The target is a zinc-ribbon 15 domain-containing protein from Dactylosporangium.

Target sequence: MLIFGWGWRVKHLRTLTLRCPYCGNTVAHPLYKKVLKLSLFFVPLIPLRVKHTVQCTACATERDAEPALIS

Starting antibody Fv, numbered sequentially along each chain: VH: QVQLVQSGAEVKKPGSSVKVSCKASGGSISDLFISWVRQAPGQGLEWMGWIRVKYGETNYAQKFQGRVIITADESSNTAYMELNSLKSEDTAVYYCAKQAPRVSYDGNYYPYPILTIWGQGTMVTVSS VL: DIVLTQTPLSLPVSLGDQASISCRSSQSLIDDDGNNMLHWYLQKPGQSPKLLIYKASIRRSGVPDRFSGSGSGTDFTLKISRVEAEDLGVYFCSQDVDGDTATFGAGTKLELK

Computed backbone of the complex, before any changes:
């Protein structure tokens, strides 16, 4: 039995309507926050890494979210 | 929007080779990853490999390593899949498909086998 | 190799029914970035496959909202809340958890009773 471990937590923050720079379509882009957390006794306690991505729903492009989208 | 148009159906004898073309229109293939997927009659889908067109980098499924050669010609905007030493079990519809872009912060593209645009398919029949 | 097991292999329905299709993976499909790298395609009779849902739950633009995907890790589900005639065909799940190579499930044929 592990006393501690780590695992990803992915949260859908919101969905933005953006023009995709790769396909040119103006479509929904879900914005995700991804947090890698350290767990103790199966309880996630400590964030180790945070990143944000957006997805174009027309062309399935994944890209890192620019800072303006996060705030 | 990119469209992929493939070459016509072929009938081949065992032991021969086939080369299927996949011509892009409505955009350049230069920044694309092109995957090849086949489907035997009445069967499921089987991924064969991809090419990163700009640099000619390829990756093949282990089952096809040594028999498949995927190439591209940027000047004709066309990708190719060649399958050698054909057997009757290679009878299938062969599809080309475009991967979605996966772009890092520094602007580099990476493989991302999510297949968003598919060619119409090319039937290859291998019979004696 | 990662094996994707789809159930059922054939799903007879009446129009208007809810349909549920399962895809189970032999290994976790959560990649190094925390994504569930499981995708759903529909192949209608005589047509090329089309992407419906990617990364387990993201519906492609133009796909009706009666389609939904869920699941994480090894167990994934595609649901159709009210089946229409245009939804008939074979549904494939696929994975690319290594970010490089892909495999497909055997398919689930959605067909009229």
């Amino acid at each position: 039995m592990l006393i501690f471990g780590w695992g990803w937590r992915v949260k859908h923050l919101r969905t933005l309507t953006l023009r995709c720079p790769y396909c040119g379509n103006t479509v929904a882009h879900p914005l995700y926050k991804k947090v890698l957390k350290l767990s103790l006794f199966f309880v996630p306690l400590i964030p180790l890494r945070v990143k944000h991505t957006v997805q174009c729903t027309a062309c399935a492009t994944e890209r890192d979210a620019e800072p303006a989208l996060i705030s | 929007q990119v469209q992929l148009v493939q070459s016509g159906a072929e009938v081949k004898k065992p032991g021969s080779s086939v080369k299927v073309s996949c011509k892009a229109s409505g955009g350049s293939i230069s920044d694309l990853f092109i995957s090849w997927v086949r489907q035997a009659p009445g069967q499921g889908l089987e991924w064969m490999g991809w090419i990163r067109v700009k640099y000619g980098e390829t990756n093949y499924a282990q089952k096809f390593q040594g028999r498949v050669i995927i190439t591209a010609d940027e000047s004709s905007n066309t990708a190719y899949m060649e399958l050698n030493s054909l057997k009757s079990e290679d009878t299938a519809v062969y599809y080309c498909a475009k991967q979605a872009p996966r772009v890092s912060y520094d602007g580099n593209y990476y493989p991302y086998p999510i297949l968003t645009i598919w060619g119409q398919g090319t039937m290859v029949t291998v019979s004696s | 190799d990662i094996v994707l097991t789809q159930t059922p292999l054939s799903l007879p329905v009446s129009l208007g029914d809810q349909a549920s299709i399962s895809c189970r993976s032999s290994q976790s499909l959560i990649d190094d970035d925390g994504n569930n790298m499981l995708h759903w395609y529909l192949q209608k009779p005589g047509q090329s496959p089309k992407l419906l849902i990617y990364k387990a739950s993201i519906r492609r633009s133009g796909v009706p909202d009666r389609f939904s995907g869920s699941g994480s890790g090894t167990d994934f589900t595609l649901k159709i809340s009210r089946v229409e005639a245009e939804d008939l065909g074979v549904y494939f799940c696929s994975q690319d958890v290594d970010g490089d190579t892909a495999t497909f499930g055997a398919g689930t044929k959605l067909e009229l009773k």

All structures here are computed, so every effect on binding is a prediction rather than a measurement.

Round 1 changes R to K at VH position 102, in CDR-H3. The starting design has no reliable placement on the target, so the arginine's contacts are unknown. Following this substitution, the predicted complex is about equally stable. The lysine keeps the positive charge but only grazes target E62, and it is not retained.

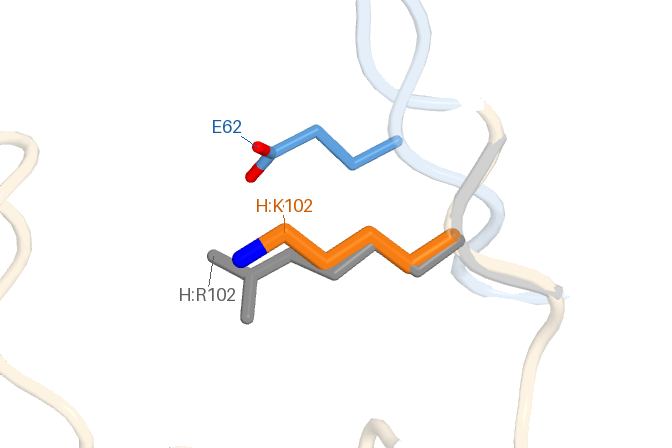
R to K at VH position 102 beside target E62, with the old side chain gray, the new one orange and the target blue. Dashes in these pictures mark polar contacts in a single prediction; a bond that most other predictions lack is treated as absent in the text.

Round 2 changes Y to D at VH position 105, whose contacts are likewise unknown. When this is modeled, the complex is essentially unaffected. The aspartate rests against target D64 and makes a backbone hydrogen bond to it, but repulsion between the acids may cancel any benefit. Tyrosine stays.

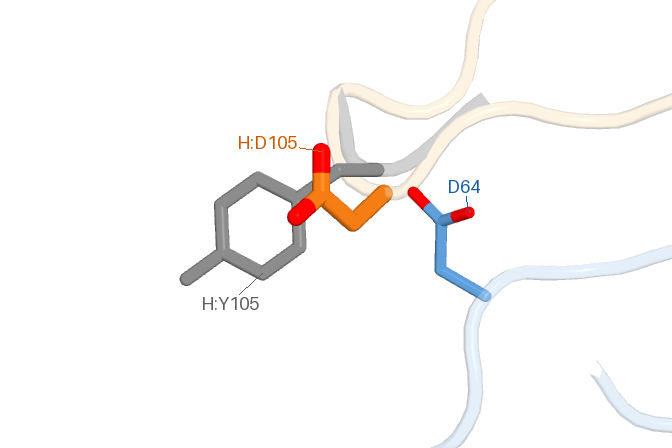
Y to D at VH position 105, with target D64.

Round 3 combines Y to F at VH position 112 with T to V at VH position 116, two CDR-H3 sites without assignable contacts. Introduced into this binder, the pair is a large predicted improvement for binding, and the result becomes the parent sequence. VH F112 has no steady partner, while VH V116 brushes target C59 and A60. Shedding two hydroxyls may help the loop settle, but such sparse contacts explain little, and neither substitution can take sole credit.

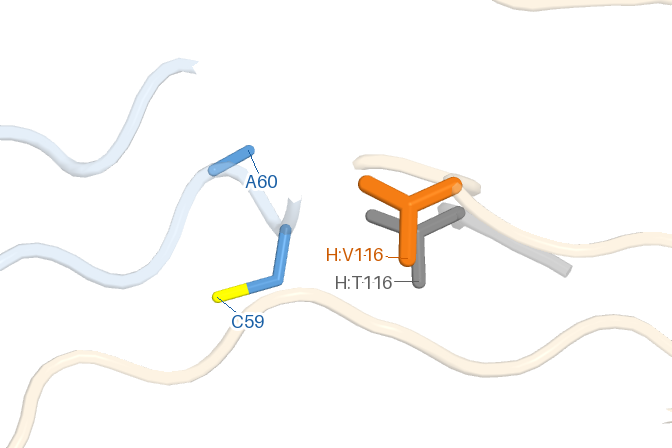
T to V at VH position 116, with target C59 and A60.

Round 4 changes S to H at VH position 104, D to L at VL position 33 and I to W at VL position 58. The serine grazes target D64, the aspartate forms salt bridges with target K34 and K51, and the isoleucine lies against target Y32 and Q55. The resulting design is predicted to bind far more loosely than the parent sequence. It no longer docks reliably, perhaps through lost charge pairing or crowding by tryptophan.

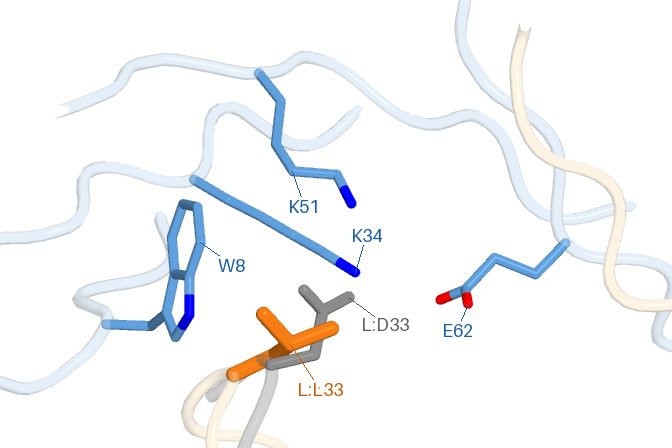
D to L at VL position 33, with target W8, K34, K51 and E62.

Round 5 changes A to M at VH position 100, which sits against target A60, and D to Y at VL position 32, which makes a backbone hydrogen bond to target W8. The modeled complex bearing both is likely much looser than with the parent sequence. No dependable arrangement emerges, suggesting that at least one larger side chain does not fit.

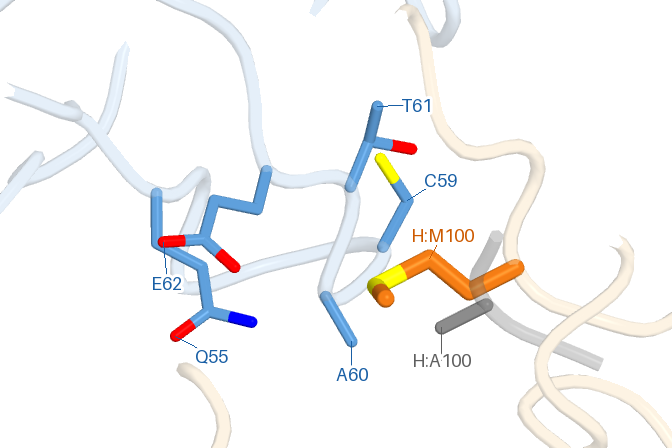
A to M at VH position 100, with target Q55 and C59 through E62.

Round 6 changes Y to W at VH position 105, V to W at VH position 116 and K to Y at VL position 55. The tyrosine contacts target D64 through E66, and the valine brushes target C59 and A60. The lysine hydrogen-bonds to target Q55 and pairs with target E62. If these substitutions are engineered in, the target is expected to find the binder a far looser partner. Its placement becomes uncertain, possibly from added bulk or the missing salt bridge.

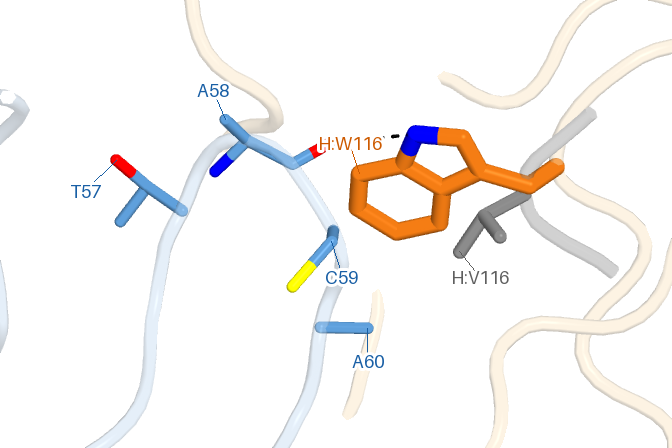
V to W at VH position 116, with target T57 through A60.

Round 7, still building on round 3, changes S to G at VH position 104, which lightly touches target D64. Following this substitution, the predicted complex is less stable. Glycine makes no lasting contact, and VH R102 stops resting against target E62, although VH P101 now meets target T61. Extra flexibility may unsettle this version of the loop.

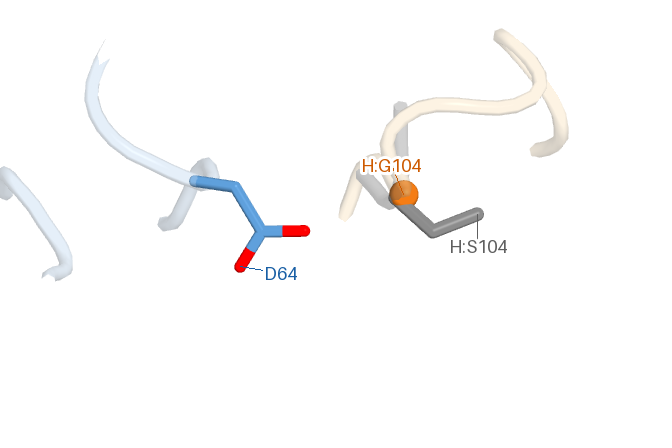
S to G at VH position 104, with target D64.

Round 8 changes N to G at VL position 35, a CDR-L1 residue hydrogen-bonded to target K34. When this is modeled, the complex is destabilized. Glycine has no steady contact, and VL K55 loses its hydrogen bond to target Q55 and ends up near the like-charged target K34. New packing by VH P101 and F112 apparently cannot offset the disrupted polar network.

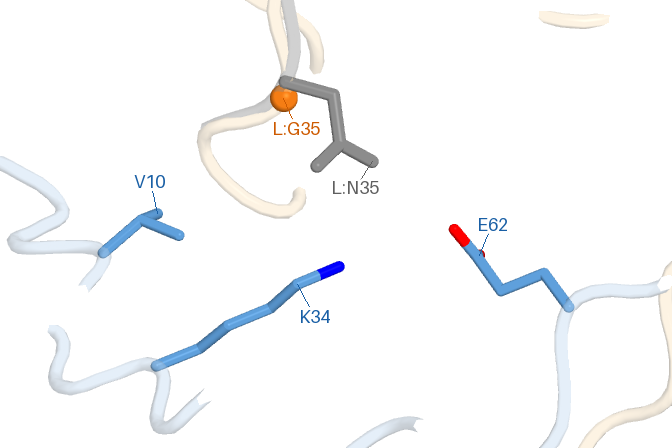
N to G at VL position 35, with target V10, K34 and E62.

Round 9 makes three VH substitutions: A to G at position 100, S to G at position 104 and Y to A at position 105. The old residues touch target A60, D64 and the D64 to E66 stretch, respectively. The modeled complex bearing all three is likely no different in strength, so the parent sequence stands. VH G100 skims target C59 and A60, VH A105 skims target D64, and VH G104 has no steady partner. The contacts do not explain why that glycine's earlier cost is absent, and its effect may depend on its neighbors.

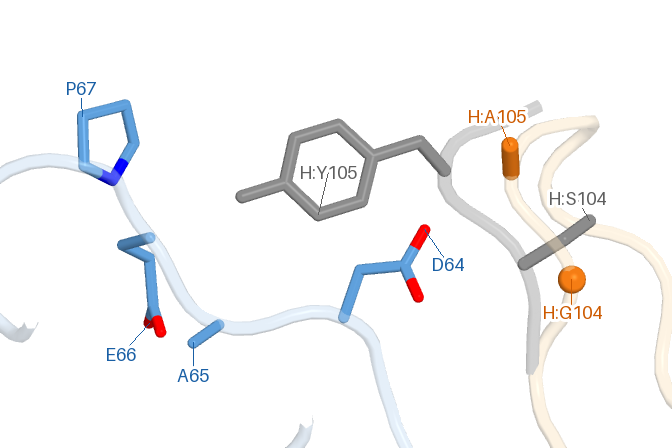
Y to A at VH position 105 and S to G at VH position 104, with target D64 through P67.

Round 10 changes P to F at VH position 101, which shares a main-chain hydrogen bond with target E62. If this is engineered in, the target is predicted to find the binder a tighter partner, and it becomes the parent sequence. Phenylalanine keeps the bond and lies against target Y22 and T61, while VH F112 now meets target E62. The ring probably helps by burying surface beyond proline's reach.

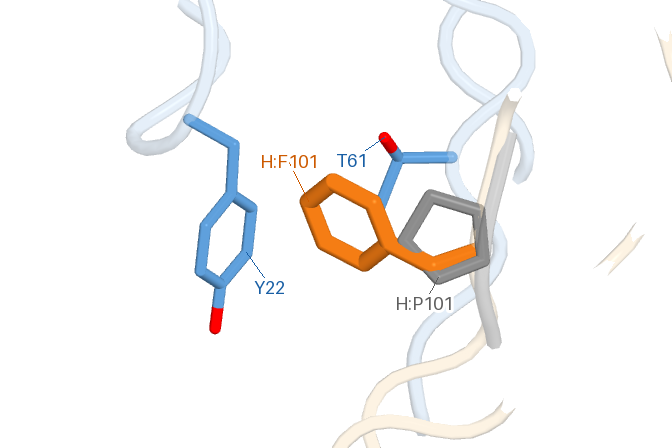
P to F at VH position 101, with target Y22 and T61.

Round 11 changes R to K at VL position 60, a CDR-L2 residue hydrogen-bonded to the backbone of target A58. Introduced into this binder, lysine is a neutral change for predicted binding and is not kept. It only grazes target T57 and A58, suggesting that the bond is dispensable.

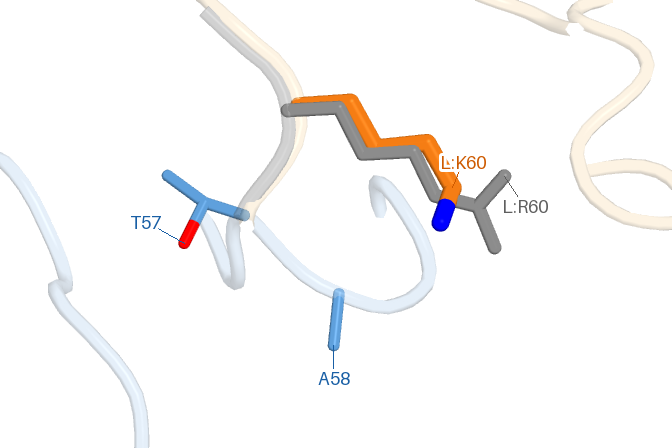
R to K at VL position 60, with target T57 and A58.

Round 12 changes Y to P at VH position 109, which brushes target Y22, and R to Y at VL position 60, which bonds to target A58. The resulting design is predicted to be a much looser binder than the parent sequence. Proline makes no steady contact, and the new tyrosine keeps the bond. Despite gains elsewhere, VL I58 loses its packing against target Y32, as does VL S61 against target V27 and T57. The tyrosine may displace CDR-L2, or the proline may distort CDR-H3.

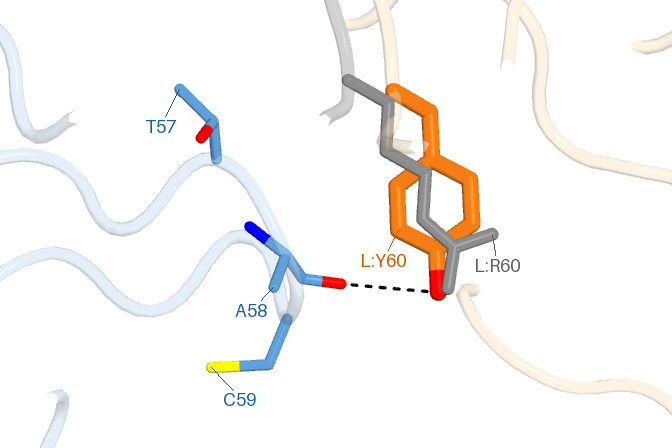
R to Y at VL position 60, with target T57, A58 and C59.

Round 13 changes V to I at VH position 103, Y to S at VH position 109 and R to M at VL position 60. The valine lies against target Y22 and pairs with the backbone of target E62, while the others touch target Y22 and A58, respectively. Following these substitutions, the predicted complex is about equally stable, and none is kept. Isoleucine preserves valine's contacts, serine has no steady partner, and methionine rests along target T57 and A58, perhaps standing in for arginine's flexible stem.

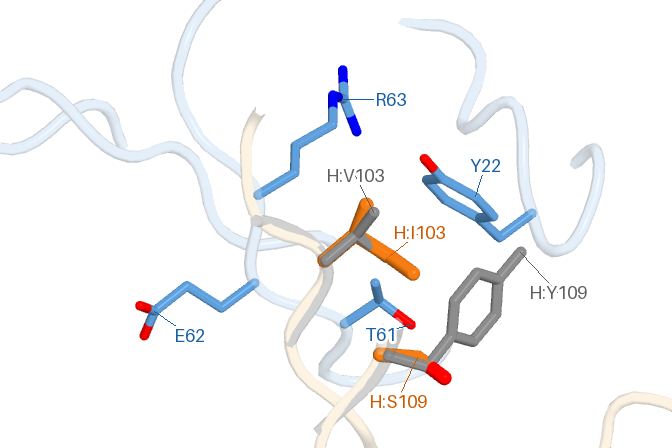
V to I at VH position 103 and Y to S at VH position 109, with target Y22 and T61 through R63.

Round 14 changes D to N at VL position 31, which has no steady target contact, and R to Y at VL position 60, which bonds to target A58. When the pair is modeled, the complex is strongly destabilized. Asparagine grazes target W8, and tyrosine bonds to and rests on target A58. Some contacts form elsewhere, but VL K55 and I58 lose packing against target Q55, and VL S61 against target V27. A rigid ring shifting CDR-L2 is again plausible, though not tested alone.

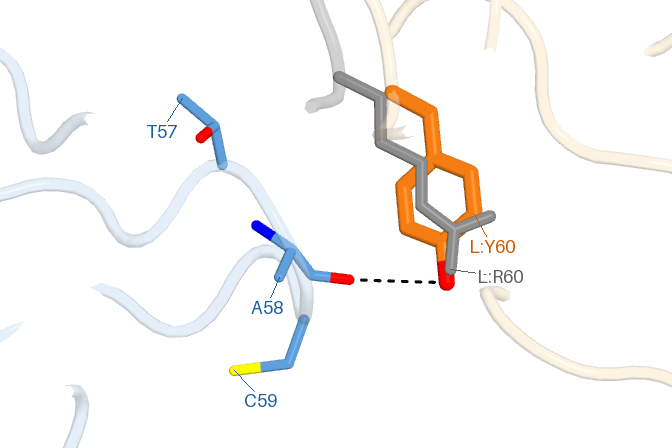
R to Y at VL position 60, beside target T57 through C59.

Round 15 changes Y to F at VH position 105, which now makes just a backbone hydrogen bond to target D64. Introduced into this binder, it is a neutral change for predicted binding and is set aside. Phenylalanine keeps the bond and covers target D64 through E66, while VH V103 gains a main-chain bond to target D64. These additions appear to count for little on their own.

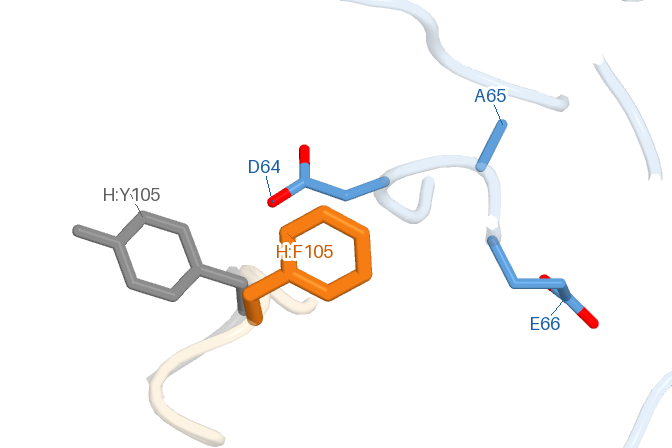
Y to F at VH position 105, with target D64, A65 and E66.

Round 16 changes V to Y at VH position 116, I to H at VL position 58 and S to L at VL position 61. The valine touches target C59, the isoleucine target Y32 and Q55, and the serine target V27 and T57. The resulting design is computed to bind far more loosely than the parent sequence. Tyrosine still meets target C59, histidine hydrogen-bonds to target Y32 but leaves Q55, and leucine shifts its packing from target T57 to A58. VL Y54 also loses its bond to the backbone of target C56, so the larger residues may crowd this region.

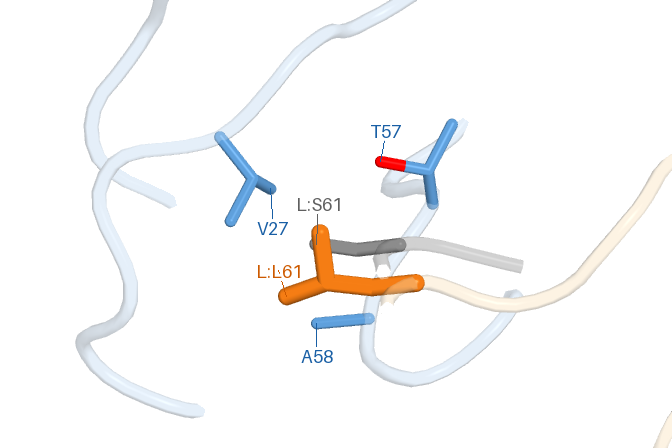
S to L at VL position 61, with target V27, T57 and A58.

Round 17 changes Y to F at VH position 105, F to L at VH position 112 and N to T at VL position 35. The tyrosine bonds to target D64, the phenylalanine leans on target E62, and the asparagine hydrogen-bonds to target K34 and E62. The modeled complex bearing all three is likely tighter, making this the new parent sequence. The contacts of round 15 return, VH L112 skims target A60 and E62, and VL T35 keeps the bond to target K34. VL D33 and I58 gain packing against target K51 and P30, respectively. Since VH F105 alone is neutral, the gain probably needs at least one of its companions.

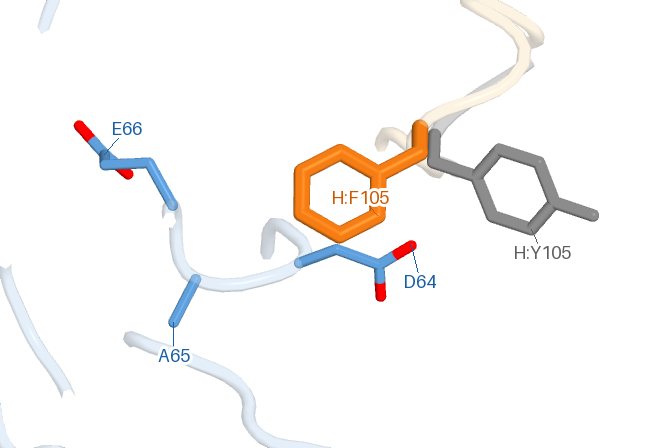
Y to F at VH position 105, beside target D64 through E66.

Round 18 changes F to P at VH position 105, which covers target D64 through E66, and R to Y at VL position 60, which bonds to target A58. If both are engineered in, the target is expected to find the binder a much looser partner, so neither is kept. Proline, lacking an amide hydrogen, touches target D64 without bonding, and VH V103 loses its bond there too. Tyrosine holds target A58, but VL I58 and S61 lose packing against target P30 and V27, respectively. Either disturbance could be responsible.

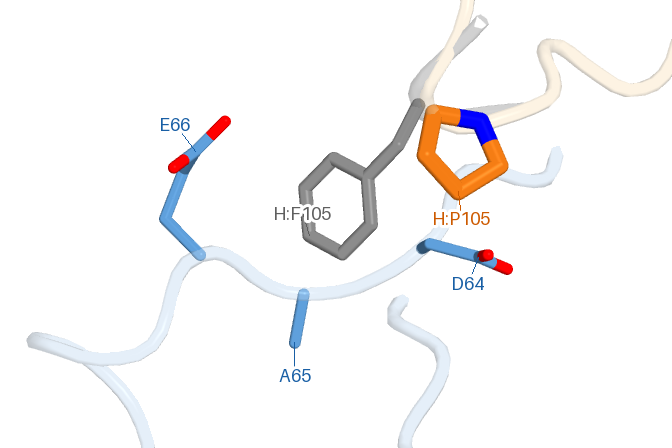
F to P at VH position 105, with target D64, A65 and E66.

The best design comes from round 17 and carries VH F101, F105, L112 and V116 with VL T35. It is predicted to bind far better than the start, with moderate confidence in its modeled interface.

Final sequence: VH: QVQLVQSGAEVKKPGSSVKVSCKASGGSISDLFISWVRQAPGQGLEWMGWIRVKYGETNYAQKFQGRVIITADESSNTAYMELNSLKSEDTAVYYCAKQAFRVSFDGNYYPLPILVIWGQGTMVTVSS VL: DIVLTQTPLSLPVSLGDQASISCRSSQSLIDDDGTNMLHWYLQKPGQSPKLLIYKASIRRSGVPDRFSGSGSGTDFTLKISRVEAEDLGVYFCSQDVDGDTATFGAGTKLELK

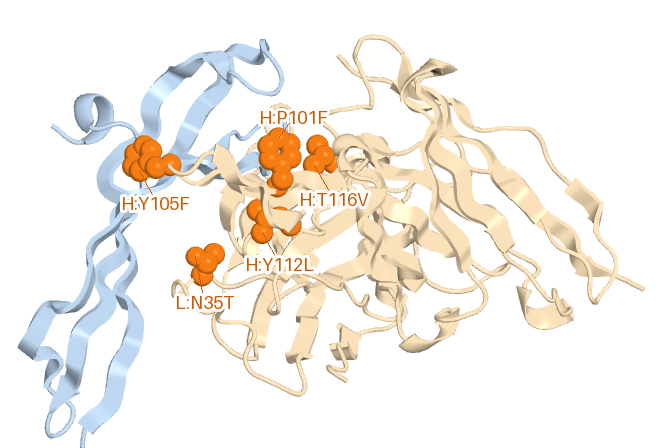
The whole final complex, with the target pale blue, the binder pale orange and side chains that differ from the start as orange spheres.

The predictions favor a CDR-H3 whose backbone pairs with target E62 and D64 through VH positions 101, 103 and 105. They prefer an aromatic ring at VH 101 against target Y22 and T61, and accept valine or isoleucine at VH 103. VH R102 supplies salt bridges to both target acids, while VH 105 tolerates several side chains.

In VL, the favored design keeps acidic D33 near target K34 and K51, basic K55 against target E62, and a hydrogen-bonding side chain at position 35. VL Y54, I58 and S61 fit around target Q55 through T57, and flexible arginine, lysine or methionine suits VL 60.

The predictions disfavor glycine as a lone substitution at VL 35 or VH 104. With less certainty, because these come only in combinations, they also argue against tyrosine at VL 60, proline at VH 105 or 109, removing the charge at VL 33 or 55, and bulky residues at VH 100 and 116 or VL 58 and 61.